# A minibinder against a Brevundimonas BLUF protein

The surface covered by this binder lay mostly along a helical stretch of its target, a BLUF domain-containing protein from Brevundimonas. Alanines and larger aliphatic side chains formed a nonpolar strip there, bordered by aspartates and an arginine, and a nearby strand and short helix extended the site.

Target sequence: MIRIAYRSKATRPELAVAALADIIAVSDQLNRRDGLSGGLLVSRGRFFQVLEGEAVDVDRALSRIGKDPRHKDVDVVFRSAVTRRLFRDWAVVAAQVTPDVAPEIDAAIDACDHAPVMAVERLRLLIERQRC

Starting binder, 79 residues: MKALVRKTRRLVDRAAADPDGGPFLSALEVLMALVRQQLEDYIASPASSEAEKADYREALRDFRRLMRYGDRVRRRFDQ

Folding the sequences together gives this model.
Amino acid sequence: MIRIAYRSKATRPELAVAALADIIAVSDQLNRRDGLSGGLLVSRGRFFQVLEGEAVDVDRALSRIGKDPRHKDVDVVFRSAVTRRLFRDWAVVAAQVTPDVAPEIDAAIDACDHAPVMAVERLRLLIERQRC
Amino acid sequence: MKALVRKTRRLVDRAAADPDGGPFLSALEVLMALVRQQLEDYIASPASSEAEKADYREALRDFRRLMRYGDRVRRRFDQ
């Protein structure tokens, strides 16, 4: 199976949190159907999402994500073959980006040009902290 | 904001009806916390008009009520 990560910009940054409701609902339904797992966050009008599963199913999800008008500048920053899931079997899990961690998260999203694995690790760690 | 409250309520209902809905409810809890924070920020902002603040306060009351409902659903999953 593979793991991918993308970053994107909300088309209307002031509505990014509202768009998250739709993203969570669709992700729960379709990722369960297709055996995908993943995590996501929103920070300063940007989305960052990690998806894991069989390549054909992940690529189908990416095609749908790329056509979603609620964001733009979709940039797949990470794609790798993997043997284990980071997000267990959770069809969708979200991390809250609070003001105290936002600078670190935003810097990790910015650094995806050369260090995309760092952003993936930051999301995983944030989810672990918030779910414990 | 009224549409978001209604949509989020329907999603919490969906999680509540699903015996495996715990992880989905957890994502919705994060969503609701983010919406609450955004509304609190808008109410506190000097850039918001008094008419806008009144609307945000109404939405915040609705979201707080929804969050209390979500807490009851969470207790069911936690036994």

In the starting model, binder helix 1 set L4 against target A18 and L11 against target A25, while its K7 and R14 formed salt bridges with target D22 and D28, respectively. In the following loop, binder D18 and D20 engaged target R32. Helix 2 laid P23, F24, A27, V30, L31 and L34 across the nonpolar strip and the neighboring target segment from W90 to Q96.

All structures and binding changes described here were computed predictions, not experimental observations. Each round applied one or more mutations to the running best, initially the starting design, and was compared with it.

## Helices 1 and 2 along the target's helical face

Round 1 tried L4W/K7Y/A27V/L34Q, and predicted affinity fell sharply. The original side chains had rested on target A18, D22, I24 and Q96, respectively, but the variant could not be placed reliably. Added bulk and the removal of the lysine's charge were plausible causes, although no single mutation could be blamed.

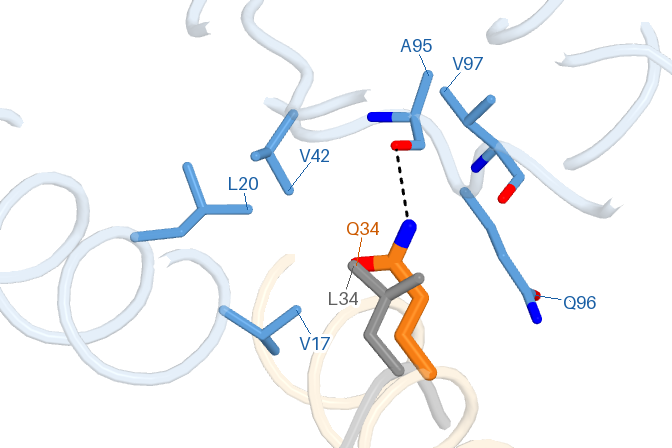
L34Q near target V17, L20 and Q96, with the old side chain in gray, the new one in orange and target residues in blue. Each close-up shows one of several predicted models, with close polar atoms joined by dashes; the description keeps to bonds found in a majority of the models.

Round 2 combined L4R/L11M/D18N/L34R and gave a large predicted loss. Leucines that had met target A18 and Q96 became charged, the side chain over target A25 grew longer, and the charge paired with target R32 disappeared. No dependable bound structure emerged, so these effects could not be separated.

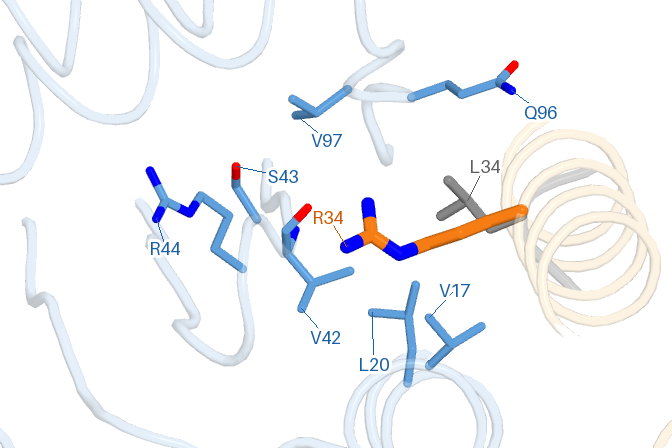
L34R, with the variant overlaid on the earlier design's pose, near target V17, V42 and Q96.

Round 3 made R14Q in helix 1, which was predicted to bind worse. Arginine had formed a salt bridge with target D28 and a hydrogen bond to the backbone of target A25, whereas glutamine only grazed target D28 and Q29. Shorter and neutral, it probably lacked both the reach and the charge to replace those interactions.

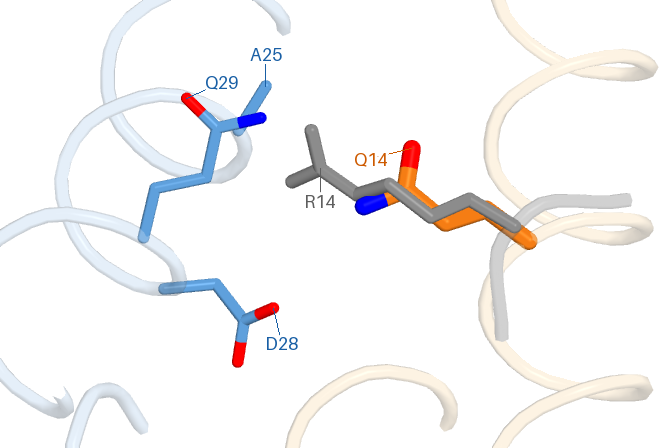
R14Q beside target A25, D28 and Q29.

Round 4 introduced G21Q/L34K/Q38N/Y42N along helix 2 and was far inferior by the score. Binder Q21 gained a hydrogen bond to target R32, and K34 lay against target V42 where leucine had met Q96. Binder position 38 still only brushed target E14 and V17, while position 42 lost its faint contact with E14. Replacing leucine and tyrosine with more polar residues may have outweighed the new hydrogen bond.

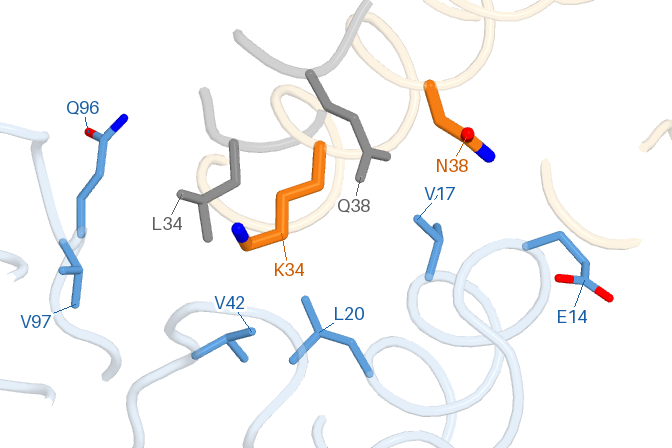
L34K and Q38N among target E14, V17, V42 and Q96.

Round 5 tested K7H in helix 1, and predicted affinity fell. Lysine had both leaned on target D22 and formed a salt bridge with it, while histidine offered just a hydrogen bond. Histidine is mostly uncharged at neutral pH, which likely made it a poorer partner for the carboxylate.

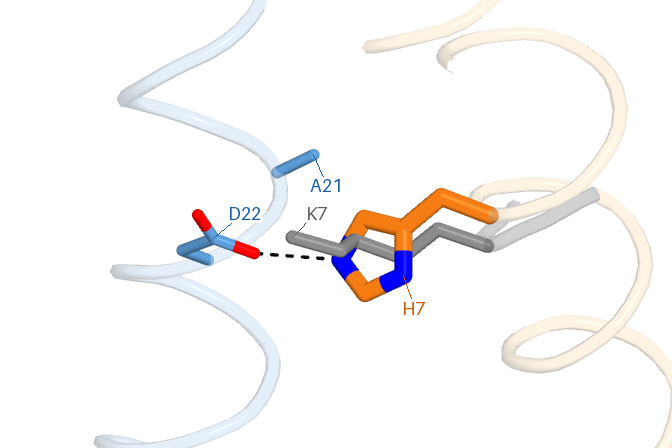
K7H next to target A21 and D22.

Round 6 made L11V, one helical turn along, and was predicted to be very harmful. Leucine had covered target A25, and with valine the binder had no reliable placement. Valine is also nonpolar, but it is shorter and less favorable in helices, so either reach or helix stability may have suffered.

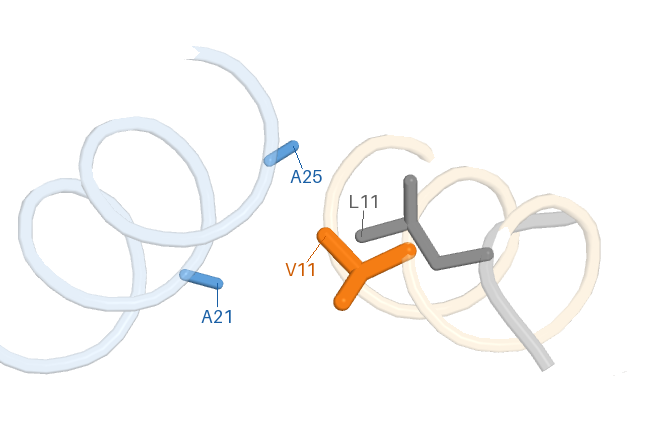
L11V with target A21 and A25.

Round 7 tried L4K near the start of helix 1, with a large predicted loss. Leucine had sat against target A18, but the variant's binding arrangement was uncertain. An alanine methyl group offers nothing to compensate a charge, which suggested that this spot suited a nonpolar side chain.

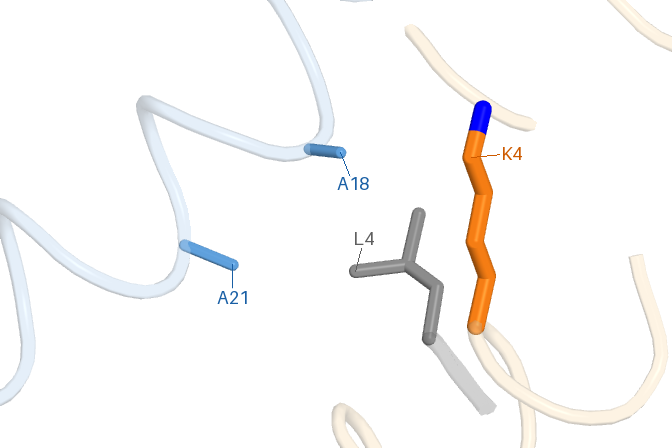
L4K near target A18 and A21.

Round 8 placed V35A in helix 2 and was predicted to be harmless, though no real improvement. Valine had only skimmed target V17; alanine settled against it, and binder Y42 gained a hydrogen bond to the backbone of target E14. The smaller residue may have allowed a closer approach, but the mutation was not kept.

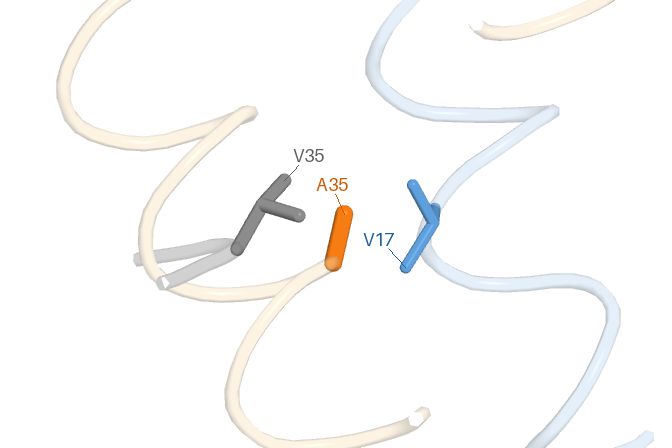
V35A beside target V17.

Round 9 put V35D at the same site, and predicted affinity fell steeply. The light contact with target V17 gave way to a complex that could not be modelled with confidence. Since alanine had been tolerated, the likely problem was introducing a carboxylate beside a nonpolar patch, where shedding its water would be costly.

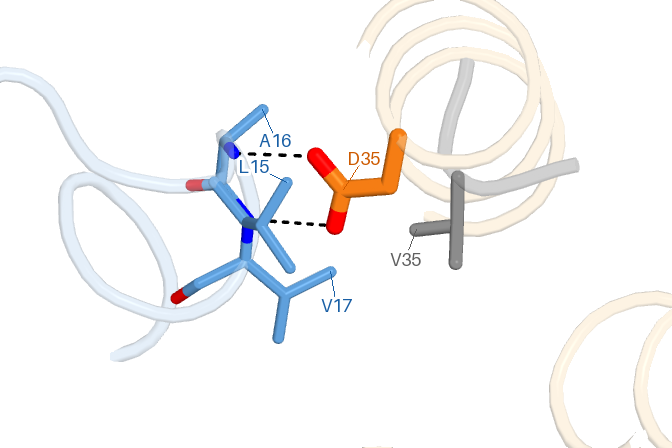
V35D with target L15, A16 and V17.

Round 10 returned to helix 1 with K7I, which was predicted to bind much worse. Isoleucine made no lasting contact with the target, so the salt bridge to target D22 vanished, although binder L4 gained packing against target V17. Together with K7H, this suggested an order of preference opposite D22: a positive charge, then a neutral hydrogen bond, then a hydrocarbon.

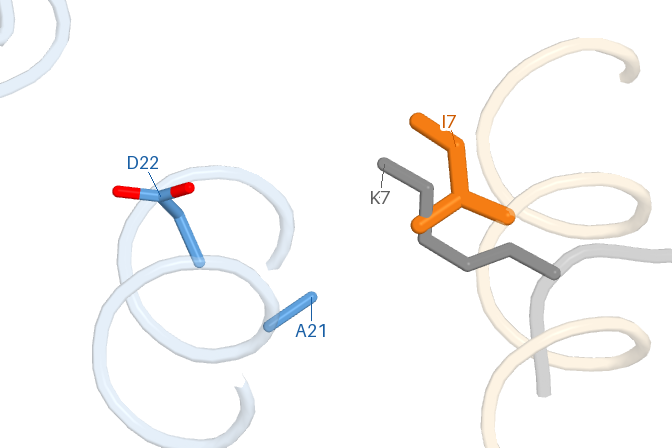
K7I near target A21 and D22.

## The binder loop and the surrounding helices

Round 11 made D18Y in the loop after helix 1, and predicted affinity rose. Aspartate had formed a salt bridge with target R32. Tyrosine instead lay against target D28 and R32 and hydrogen-bonded to D28, while binder D20 took up a salt bridge with R32 and binder A27 gained contact with target V93. The ring probably helped by adding packing while a neighbor preserved the charge pairing. This variant became the running best.

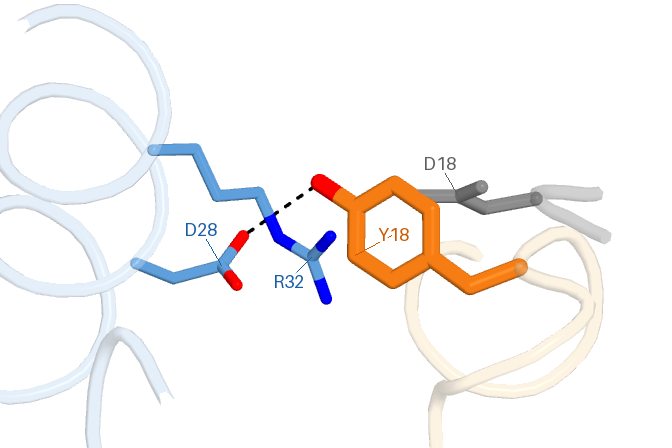
D18Y beside target D28 and R32.

Round 12 added E58Q in helix 3, leaving predicted binding essentially unchanged. Neither glutamate nor glutamine held any persistent contact with the target, consistent with this charge mattering little to the interface. The mutation was not carried forward.

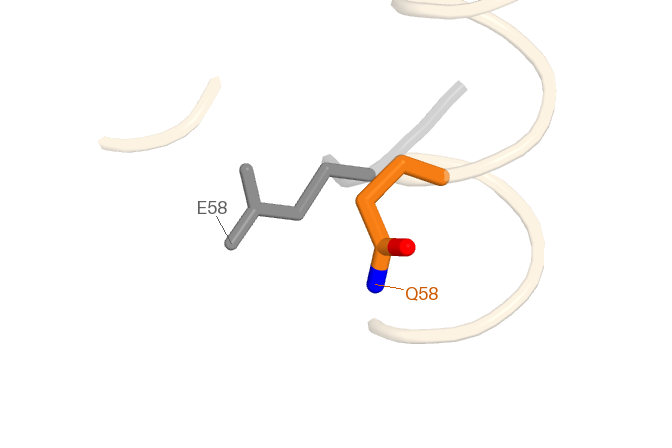
E58Q, with no target residue near enough to be drawn.

Round 13 tried F24R in helix 2 and produced a large predicted loss. Phenylalanine had rested on target I24 and D28. Arginine formed a salt bridge with D28, but it left I24 and pressed close to the likewise positive target R32. The binder shifted: its Y18 lost its hold on target D28, and its R14 lost the hydrogen bond to target A25. New packing of binder K7 on target A21 and binder L31 on target I24 apparently did not compensate. A new salt bridge has to be weighed against everything it displaces.

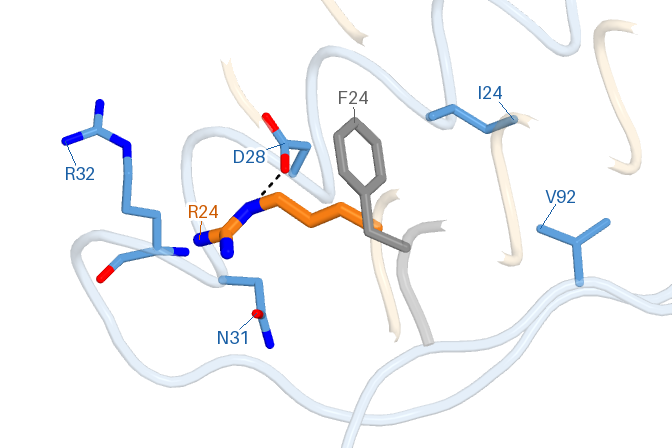
F24R among target I24, D28, N31 and R32.

Round 14 tested L11N, which was inferior by the score. Leucine's packing against target A25 dwindled to a marginal touch. Asparagine and the earlier valine differ in polarity, yet both fell short, suggesting that leucine's shape or helical preference mattered beyond its hydrophobicity.

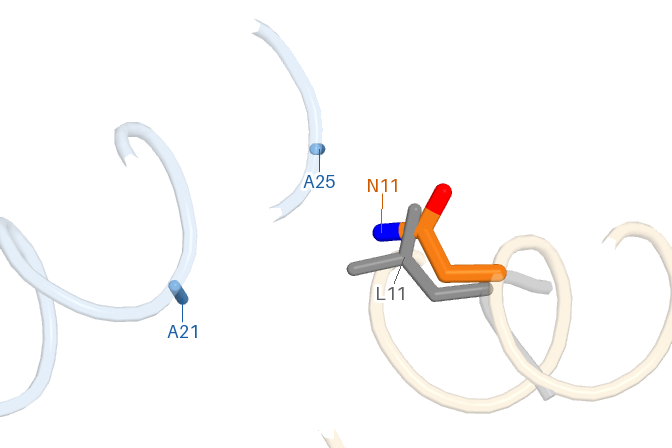
L11N near target A21 and A25.

Round 15 combined L4F/L11Q/A27D/Y42Q and was predicted to bind far worse. Beforehand, binder L11 had covered target A25 and binder A27 had nestled against target I24 and V93, while L4 and Y42 lightly touched target A21 and E14, respectively. The variant yielded no trustworthy complex. A charge in the nonpolar setting of position 27 was one reasonable suspect, but it was not tested alone.

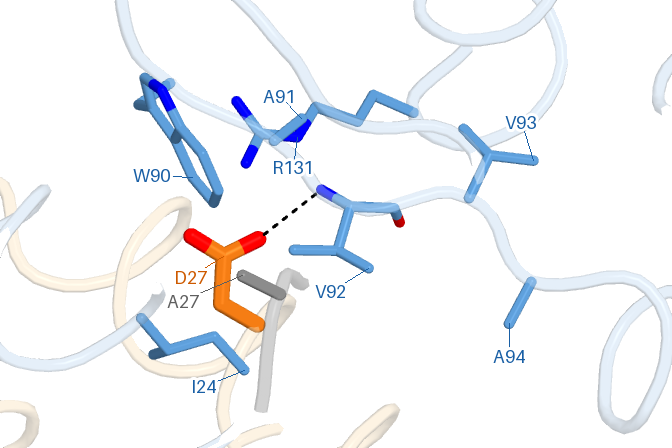
A27D with target I24, W90, V92 and V93.

Round 16 made L28M in helix 2, and predicted affinity fell markedly. Methionine leaned on target I24, which leucine had scarcely reached. Binder F24 gained contact with target V92, while binder A27 lost its contact with V93. These modest rearrangements did not explain so large a loss.

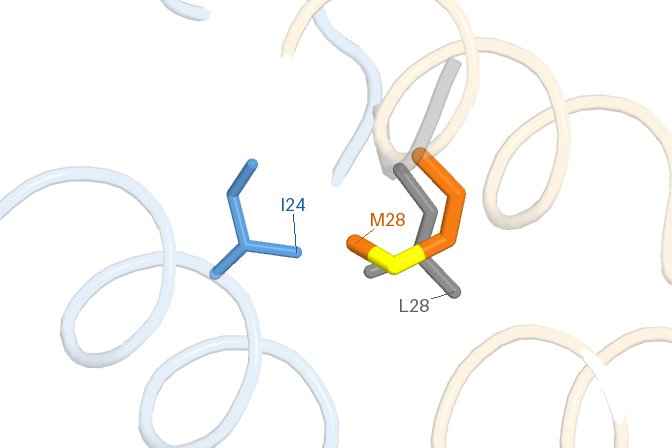
L28M next to target I24.

Round 17 introduced F63L in helix 3 and brought a predicted gain. Neither residue made sustained contact with the target, and binder L31 actually lost its packing against target V17. The contacts therefore did not account for the improvement, though altered packing within the binder was a possibility. F63L joined D18Y in the running best.

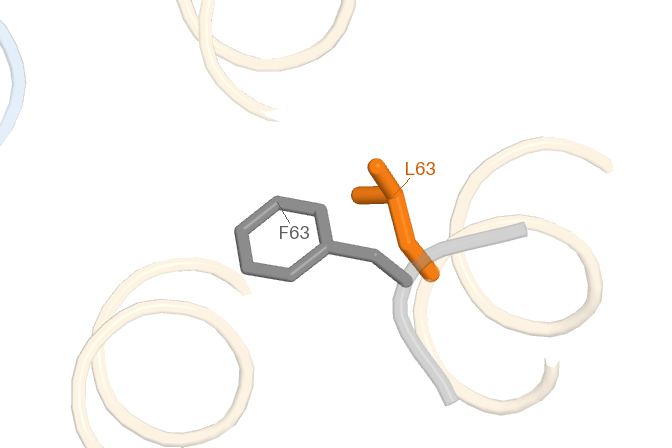
F63L, with no target residue within drawing range.

## The edges of the interface

Round 18 tried L4W/K7H/D20Q/V30W, a set predicted to be very harmful. Binder L4 had met target A18, and V30 had lain across target A94, A95 and Q96. Binder K7 had paired with target D22, albeit near the like charge of target R70, and binder D20 had paired with target R32. The variant could not be positioned with confidence. K7H had already been unfavorable alone, and the bulky tryptophans may have added crowding, but their shares remained unknown.

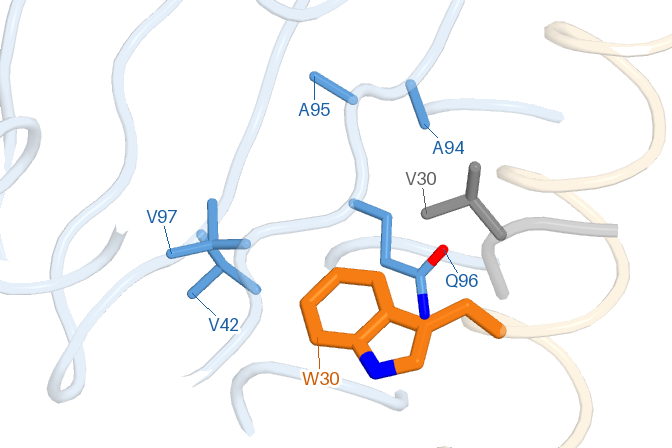
V30W near target A94, A95 and Q96.

Round 19 applied D20K/V35I/S45D/G70Y, and the variant was predicted to bind better. Binder position 20 gave up its salt bridge and backbone hydrogen bond with target R32, and its backbone bonded to target N31 instead. In helix 2, I35 packed against target V17, which valine had only brushed. Neither loop position 45 nor position 70 in helix 3 engaged the target steadily, before or after.

Elsewhere, binder R14 gained a backbone hydrogen bond to target R32, Y18 bonded to target N31, and P23 met target D89, while F24 lost contact with target I24. A resettled loop and fuller coverage of V17 could both have contributed, but no mutation was isolated. All four were carried forward.

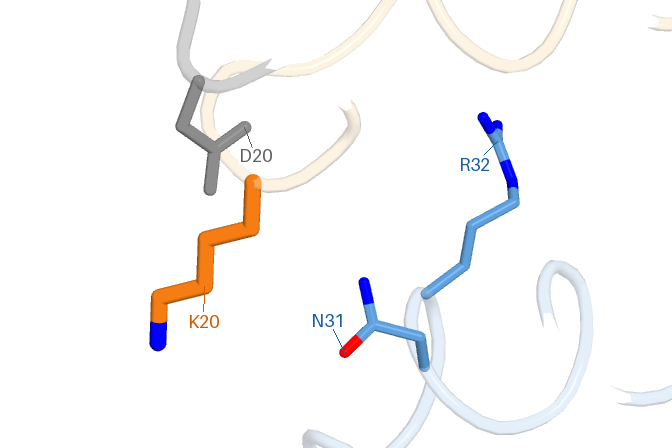
D20K beside target N31 and R32.

## The interface as a whole

The overall best design came from round 19. It carried D18Y/D20K/V35I/S45D/F63L/G70Y, had a confidently modelled interface, and was predicted to bind far better than the start.

Final binder sequence: MKALVRKTRRLVDRAAAYPKGGPFLSALEVLMALIRQQLEDYIADPASSEAEKADYREALRDLRRLMRYYDRVRRRFDQ

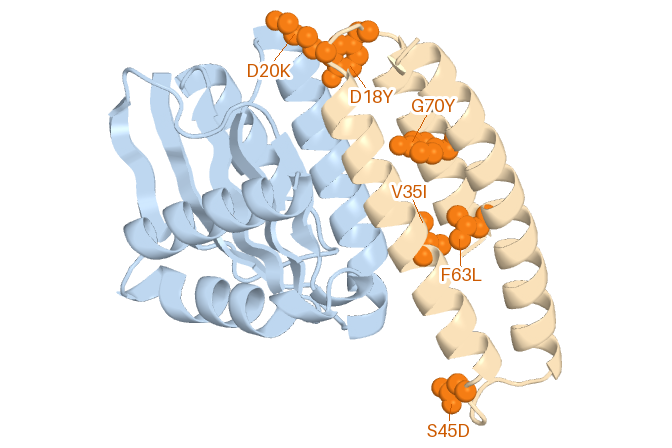
The whole final complex, with the target in pale blue, the binder in pale orange and side chains that differ from the start as orange spheres.

Against this target, the predictions favored a nonpolar binder face over the helical strip. In helix 1, that meant leucine at position 4 over target V17 and A18, and leucine at 11 over target A25. In helix 2, phenylalanine at 24 lay against target S27, D28, N31 and W90, leucine at 28 met target I24, and an aliphatic residue at 35 suited target V17. Binder A27, L31 and L34 completed this face, though none was mutated alone.

Along the polar border, the predictions favored a positive side chain at binder position 7 opposite target D22, and arginine over glutamine at 14. Tyrosine at 18, which combined packing and hydrogen bonding around target D28, N31 and R32, gave the clearest predicted gain from a single interface mutation. Away from the contact surface, leucine was preferred to phenylalanine at 63.

The changes to avoid, by these predictions, were the charged residues tried at binder positions 4, 24 and 35, and removal of the positive charge at 7 or 14. Chemical similarity offered no guarantee either, since both L11V and L28M brought large predicted losses.